Designing a nanobody against a nuclear transport factor 2 family protein

The target is a nuclear transport factor 2 family protein from Propionibacteriales.

Target sequence: MEAAVNKQAAINGYAAFSAMDPEAAMKDISDSILWVVGGNNLLTGEYVGKQAVGDLWMKIVEKGFKTTPREFIAEGDKVVVLCDTELDGELGQTADVLSYDAEGKLVRFDTFGDEAVLDRVFPI

Starting nanobody, numbered sequentially along the chain: QVQLQESGGGLVQPGGSLRLSCAASGSISSFLNIGWYRQPPGKQREWVATIKITGRTDYADSVKGRFAISRDNAKNTVYLQMNDLKPEDTAVYYCNARNFLSNSWGQGTQVTVSS

This is the structural model for those sequences.
């Protein structure tokens, strides 16, 4: 979709996640979503589809995950979100890269900067 | 599949109090939201209160100030303290637990507020 539309969808999604609103958090997510987790930890891998993503989200929320978006940068089909994070009491920062389709649905999510924290909180 | 078991219902006079319990077969910290709904006689089920995984609580306007939801993670139990009960609070009360894509219901417990 247009960059401004994608940016607003990202803003709404982060707000809904922070509010723990499951319907709003999933509203703009594609059924074919690919969610990528890096690092070398129990969560590392690719999560395909809303069910897998929802299960992943529950695991990080169970560890007290919080994310505070500081800036949304939209261009083309992508939105980059710069976040301050907390996970299991550990503070961090991420750059999240969100890719949207022509219907304005999130089809891919990549996050960068959280690998060391994830490796410590979800050790192999 | 998590199982939810409500208890603590019964007959109480107007102005009285009851505490409902919802015991889960698994960890309640594994749910995004746990809440209470009620179905009055001859009416549709309506939302009463929610406690989120963050600890935040929300209430229907009809029960604000009279009902309080709380949880005990060590006992895997969520409570609904109901004070200043009124005849219109008469209903079957249901516990509900949900995460991002799943929804579990208990069997219900009857609360009757009557002289």
């Amino acid at each position: 979709m247009e960059a401004a539309v994608n940016k607003q969808a990202a803003i709404n999604g982060y707000a809904a996640f922070s509010a723990m609103d499951p319907e709003a958090a999933m509203k703009d997510i594609s059924d074919s979503i690919l969610w990528v987790v890096g690092g070398n930890n129990l969560l590392t891998g690719e999560y395909v589809g809303k069910q897998a993503v929802g299960d992943l989200w529950m695991k990080i929320v169970e560890k007290g995950f919080k994310t505070t978006p500081r800036e949304f940068i939209a261009e083309g089909d992508k939105v980059v979100v710069l976040c301050d994070t907390e996970l299991d009491g550990e503070l961090g920062q991420t750059a999240d890269v969100l890719s949207y389709d022509a219907e304005g649905k999130l089809v891919r999510f990549d996050t960068f900067g959280d690998e060391a924290v994830l490796d410590r909180v979800f050790p192999i | 599949q998590v199982q939810l078991q409500e208890s603590g219902g019964g007959l109480v006079q107007p102005g009285g109090s009851l505490r409902l319990s919802c015991a889960a077969s698994g960890s309640i910290s594994s749910f995004l939201n746990i809440g209470w709904y009620r179905q009055p006689p001859g009416k549709q089920r309506e939302w009463v209160a929610t406690i989120k995984i963050t600890g935040r609580t929300d209430y229907a306007d009809s029960v604000k100030g009279r009902f309080a939801i709380s949880r005990d993670n060590a006992k895997n139990t969520v409570y609904l303290q109901m004070n200043d009960l009124k005849p219109e609070d008469t209903a079957v009360y249901y516990c509900n637990a949900r995460n991002f894509l799943s929804n579990s219901w208990g069997q219900g417990t009857q609360v009757t507020v009557s002289s």

All structures here are modelled, and every effect on binding is a prediction drawn from them, not a measurement.

Problem: The starting design is the running best. In its CDR1, S29 only grazes target E62. What does the replacement S29->F do?

Solution: Predicted affinity decreases, and the model cannot place the mutant reliably on the target. A large aromatic ring may disturb the loop, but so faint an original contact explains little. The starting design stays.

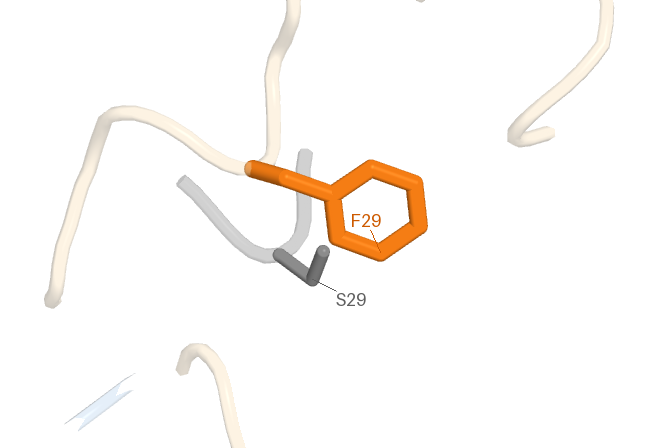
Close-up of S29->F, with the old side chain gray and the new one orange; target residues, blue in these close-ups, are too distant to appear here. Throughout, dashed lines are the polar contacts of just the one model drawn; the text counts only contacts that most of the models share.

Problem: Binder L32, also in CDR1, rests against target M20, P22 and M58. How does L32->I compare with the running best?

Solution: The mutant is far less likely to bind, by the model, and has no dependable bound arrangement. Both residues are hydrophobic and equal in size, but isoleucine branches closer to the backbone. That shape probably suits either the loop or this methionine and proline surface poorly. L32 is kept.

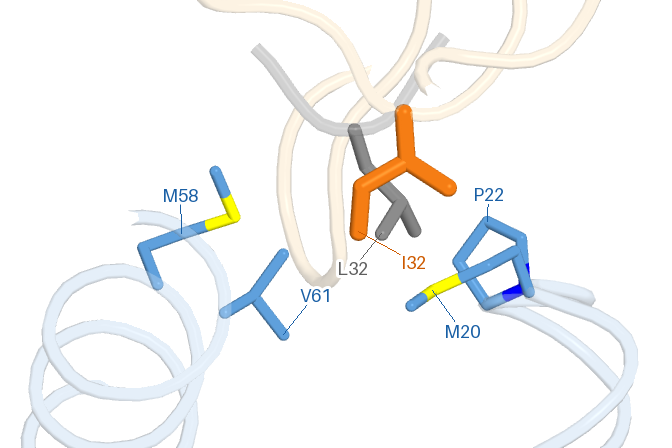
L32->I beside target M20, P22, M58 and V61.

Problem: In CDR3, binder R98 lightly brushes target P22 and E23. What follows from R98->Y?

Solution: The modelled interaction gets much weaker, and the mutant's position becomes uncertain. Tyrosine trades a flexible, positive side chain for a rigid, neutral ring beside an acidic target residue. Charge or shape could matter, though the light contacts do not account for a loss this large. R98 stays.

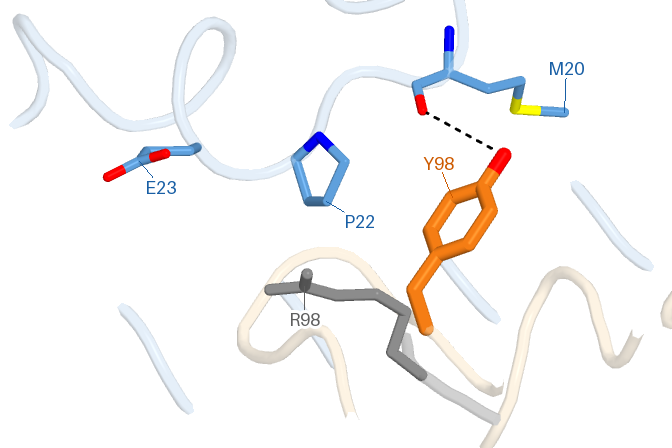
R98->Y with target M20, P22 and E23.

Problem: Binder N33 in CDR1 forms a hydrogen bond to the backbone of target M20. What is the effect of N33->L?

Solution: Predicted affinity increases. The hydrogen bond is gone, but L33 lies against target P22, and binder K52 in CDR2 now leans on M20. Covering the nonpolar proline ring with a hydrophobic side chain seems to be worth more than the polar bond. This mutant becomes the running best.

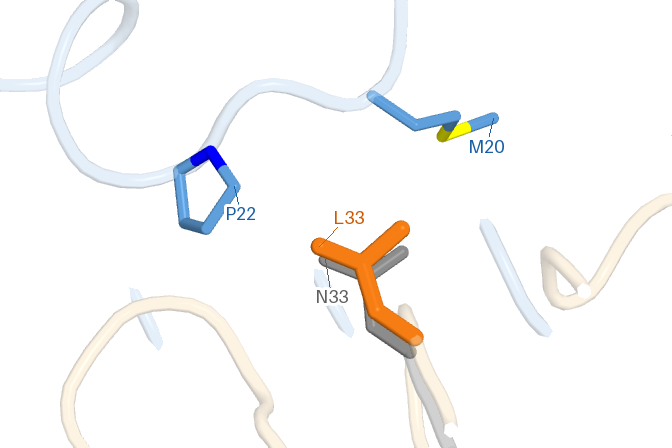
N33->L next to target M20 and P22.

Problem: In the running best, F100 of CDR3 nestles among target F17, P22, M26, W57 and M58. How does F100->T fare?

Solution: It comes out far behind in the prediction, with no trustworthy placement on the target. The surrounding target residues form a hydrophobic, partly aromatic pocket, and small, polar threonine presumably leaves much of it empty. The replacement is dropped.

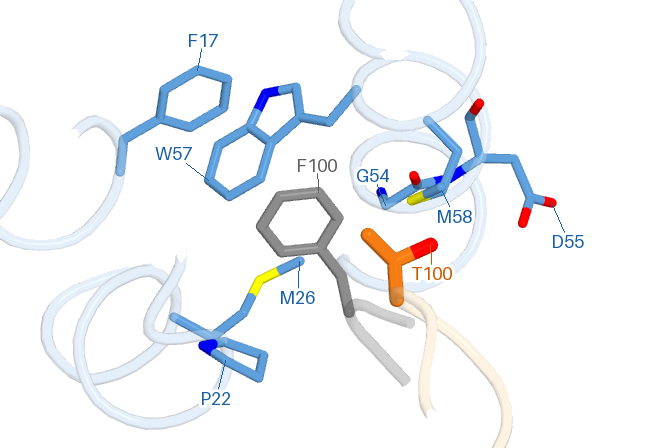
F100->T, overlaid on the earlier design's pose, with target F17, P22, M26, G54, D55, W57 and M58.

Problem: Binder S30 in CDR1, which initially formed a hydrogen bond with target E62, makes only glancing contact with M58 and E62 in the running best. What happens with S30->D?

Solution: Predicted affinity is essentially unchanged. D30 puts a negative charge near the negative E62, which would ordinarily be unfavorable. Perhaps water screens the charges at this edge of the interface. With nothing gained, S30 stays.

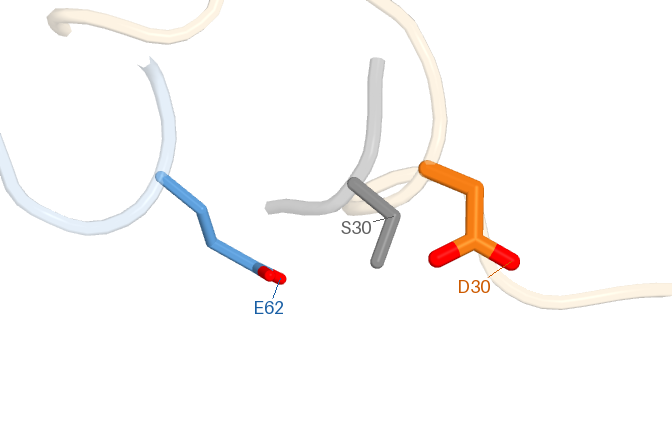
S30->D near target E62.

Problem: Binder L33 sits against target P22, while S102 in CDR3 has no consistent contact with the target. What does L33->K/S102->D do?

Solution: By the model, this mutant is much less likely to bind, and no convincing complex emerges. Lysine brings a charge to a nonpolar spot where leucine did better than asparagine, making it a plausible cause. However, the replacements come together, and D102 could also contribute. Neither is kept.

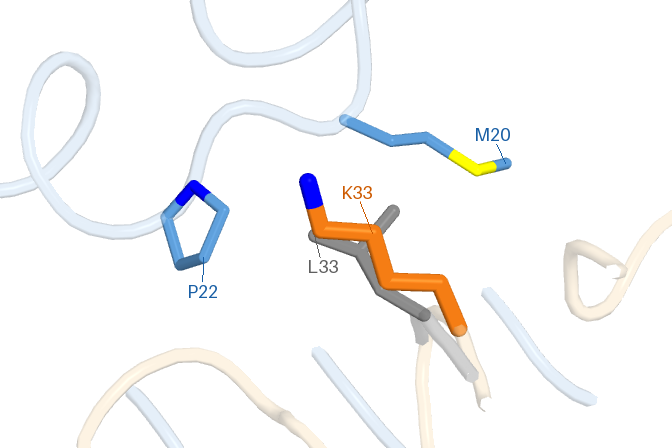
The L33->K replacement with target M20 and P22.

Problem: Binder F100 occupies the pocket lined by target F17, P22, M26, W57 and M58. What is the result of F100->L?

Solution: Predicted affinity decreases sharply, and the model finds no reliable fit. Leucine is hydrophobic, but smaller than phenylalanine and without its flat ring. Together with the threonine result, this suggests that the pocket needs volume or an aromatic face as well as nonpolar character. The running best is unchanged.

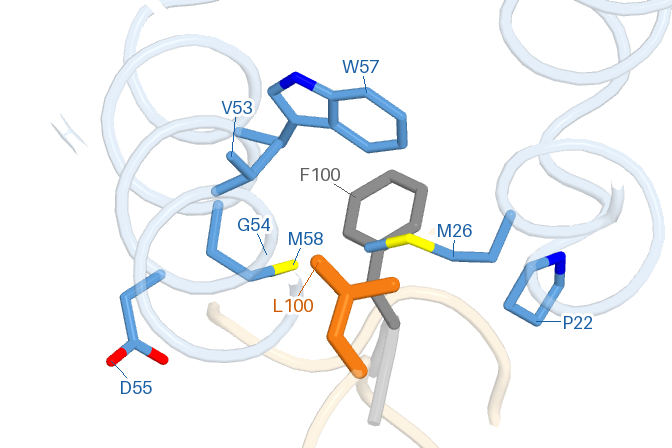
F100->L, superimposed on the earlier design's pose, with target P22, M26, V53, G54, D55, W57 and M58.

Problem: Binder I53 in CDR2 contacts target M20, V61 and E62, and R98 forms a salt bridge with target E23 in the running best. How does I53->W/R98->Q compare?

Solution: The mutant falls far behind in the prediction and lacks a well-defined docking position. Tryptophan may be too bulky for the space around M20 and V61, and neutral glutamine cannot form a salt bridge. Either replacement or both could be responsible, and both are discarded.

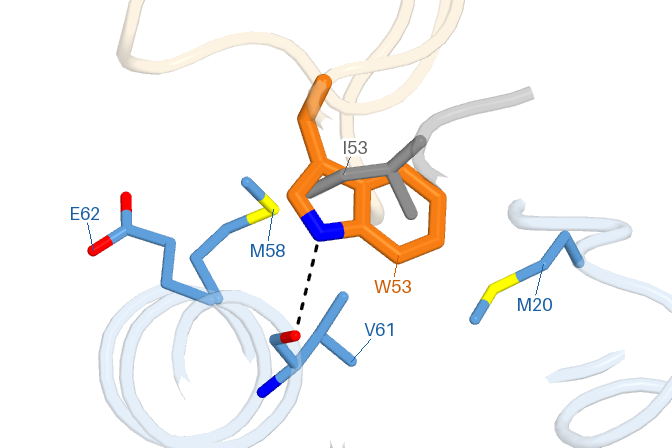
The I53->W replacement among target M20, M58, V61 and E62.

Problem: With binder F100 still touching target F17, P22, M26, W57 and M58, what does F100->I do?

Solution: The modelled interaction becomes far weaker, again without a dependable placement. Isoleucine offers the same volume as leucine with different branching, and fares poorly too. The likely shortcoming is one that threonine, leucine and isoleucine share: none supplies a broad ring to fill the pocket. F100 remains in the running best.

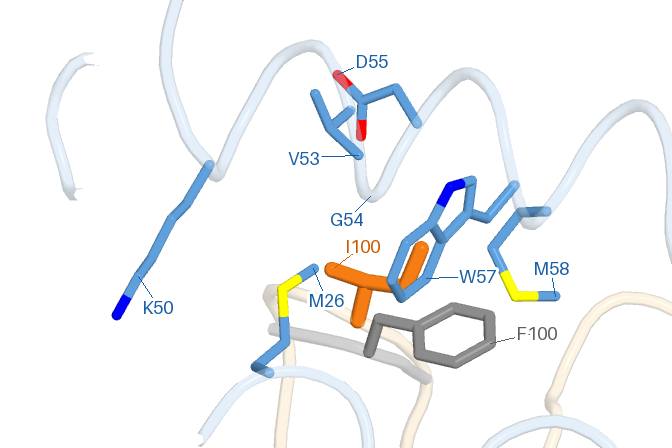
F100->I, laid over the earlier design's pose, with target M26, K50, V53, G54, D55, W57 and M58.

Problem: Binder S30 skims target M58 and E62. What is the effect of S30->F?

Solution: Predicted affinity decreases. F30 does press against E62, but a charged glutamate is a poor partner for a hydrophobic ring. Since the smaller aspartate is tolerated here, bulk or exposed nonpolar surface is the probable cost. A closer contact is not always a useful one, and the replacement is dropped.

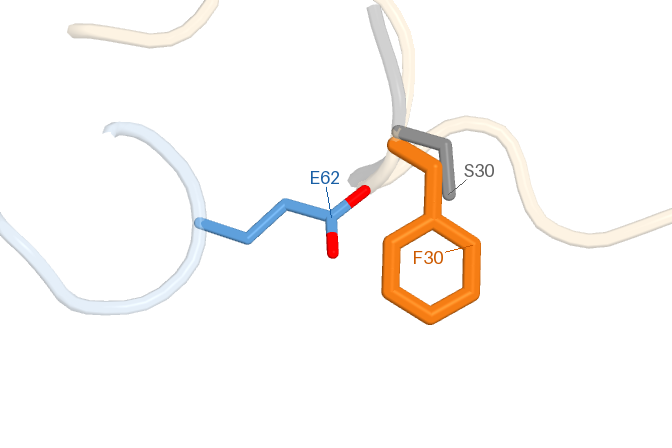
S30->F beside target E62.

Problem: The ring of binder F100 lies against target F17, P22, M26, W57 and M58. How does F100->W fare?

Solution: It comes out ahead in the prediction. W100 keeps the contacts with F17, P22, W57 and M58, gives up M26, and reaches A25 and G54. Alanine and glycine leave room for a broad ring, so the larger indole probably fills the pocket more completely. This agrees with the losses for every smaller, nonaromatic residue tried here. The mutant, carrying L33 and W100, is the new running best.

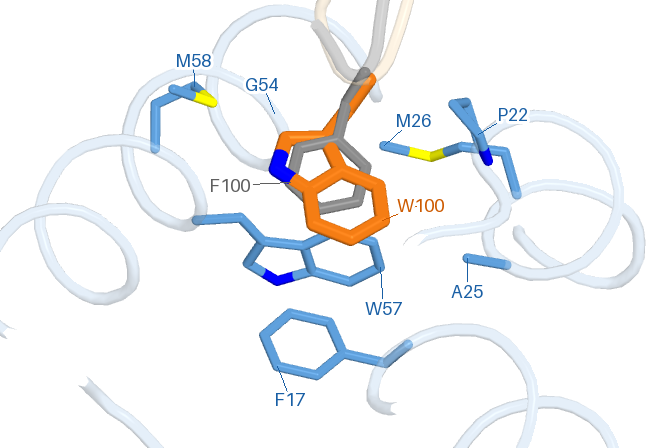
F100->W among target F17, P22, A25, M26, G54, W57 and M58.

Problem: In CDR2, binder T54 rests on target M20. What follows from T54->W?

Solution: The mutant is less likely to bind, by the model. W54 keeps M20 and extends to target V61, G64 and K66, so the contacts alone do not explain the loss. The ring may sit awkwardly on this more polar stretch, without an enclosing pocket like the one around W100. T54 is retained.

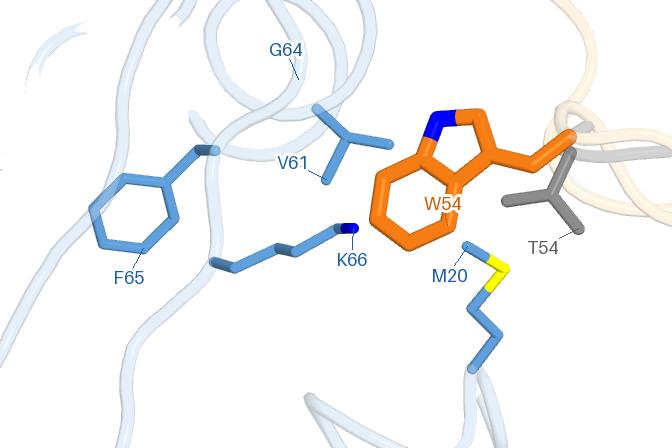
T54->W with target M20, V61, G64, F65 and K66.

Problem: Binder S30 remains in faint contact with target M58 and E62. What does S30->G do?

Solution: The modelled interaction holds about steady. G30 grazes the same target residues, suggesting that the serine side chain contributes little in this design. Glycine, serine and aspartate perform alike, and only the bulky phenylalanine shows a cost. The running best keeps S30.

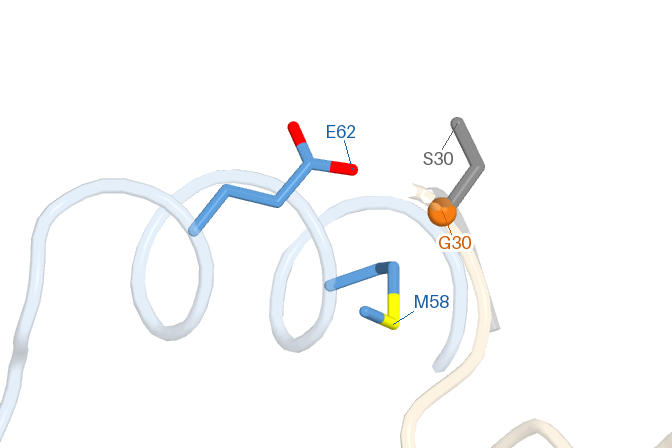
S30->G near target M58 and E62.

Problem: Binder F31 in CDR1 just reaches target M58, and L101 in CDR3 lies against M26, K50 and Q51. What is the result of F31->I/L101->I?

Solution: The modelled interaction gets stronger. Each isoleucine touches the same target residues as its predecessor, and the differences appear elsewhere. Binder S30 regains its hydrogen bond to E62 and W100 picks up M20, while L32 loses P22 and R98 loses its salt bridge with E23. The loops may settle into a better overall fit, but neither replacement can be credited alone. Both are carried into the running best.

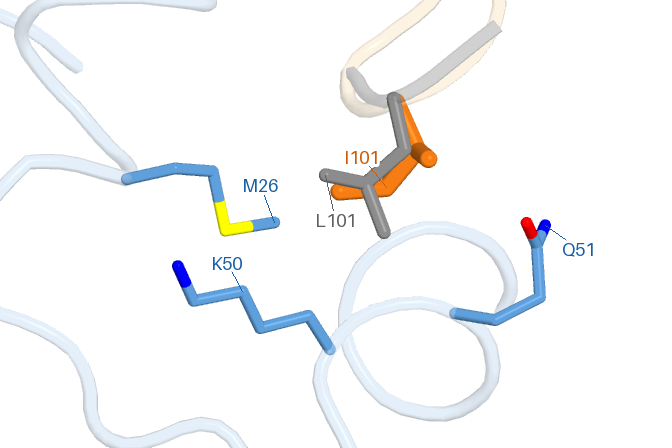
The L101->I replacement with target M26, K50 and Q51.

Problem: Binder S29 is in marginal contact with target E62, and R98 now lies against P22. How does S29->D/R98->L compare?

Solution: Predicted affinity decreases greatly. D29 still only brushes E62, and L98 still rests on P22. Elsewhere, binder L32 recovers P22, S102 forms a hydrogen bond to Q51, and I53 loses M20. These shifts do not clearly explain so large a drop. The mutant is more negative near the acidic E23 and E62, which may hurt, but the two replacements cannot be separated. Neither is kept.

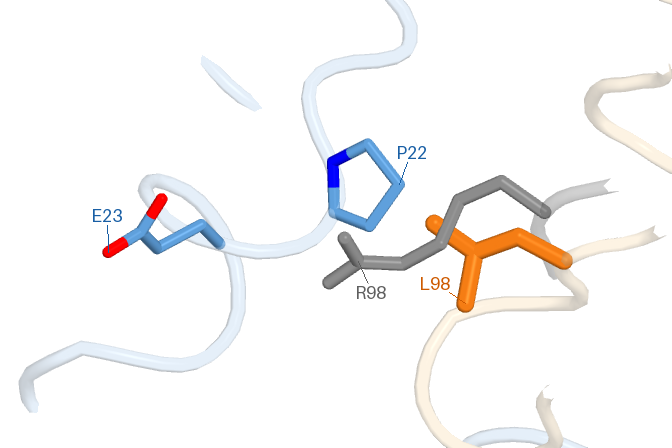
The R98->L replacement beside target P22 and E23.

The best design overall carries F31->I/N33->L/F100->W/L101->I. It comes out far ahead of the starting nanobody in the prediction, and its interface is modelled with confidence.

Final sequence: QVQLQESGGGLVQPGGSLRLSCAASGSISSILLIGWYRQPPGKQREWVATIKITGRTDYADSVKGRFAISRDNAKNTVYLQMNDLKPEDTAVYYCNARNWISNSWGQGTQVTVSS

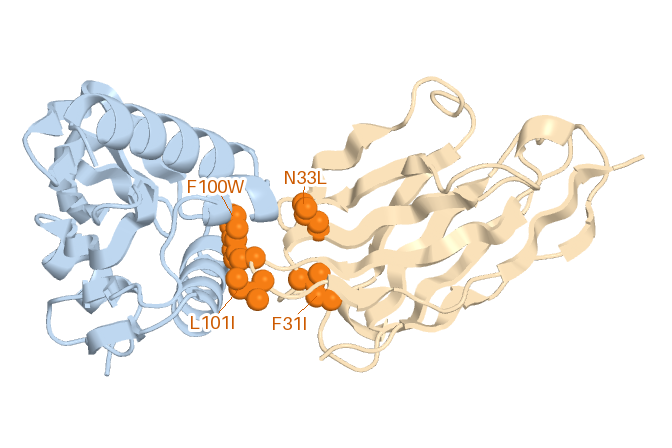
The whole final complex, with the target pale blue, the binder pale orange and the side chains that differ from the start as orange spheres.

For this target, the predictions favor a largely hydrophobic interface anchored by a big aromatic side chain at binder position 100. Tryptophan does best of those tried, contacting target F17, M20, P22, A25, G54, W57 and M58. Around it, they favor leucine at 32 against M20 and M58, and leucine at 33 against P22. Binder K52, I53 and T54 cover M20, with I53 also reaching V61, while N99 rests on M58 and I101 on M26, K50 and Q51. The isoleucines at 31 and 101 are supported only as a pair.

The predictions also favor small residues at 29 and 30, near target E62, and keeping R98. Every mutant lacking that arginine falls far behind in the prediction, although only R98->Y tests the position alone and the final design does without the salt bridge. They argue against smaller, nonaromatic residues at 100, isoleucine at 32, and bulky rings at 29, 30 or 54. Lysine at 33, tryptophan at 53 and aspartate at 29 or 102 are suspect too, though each appears only alongside another replacement.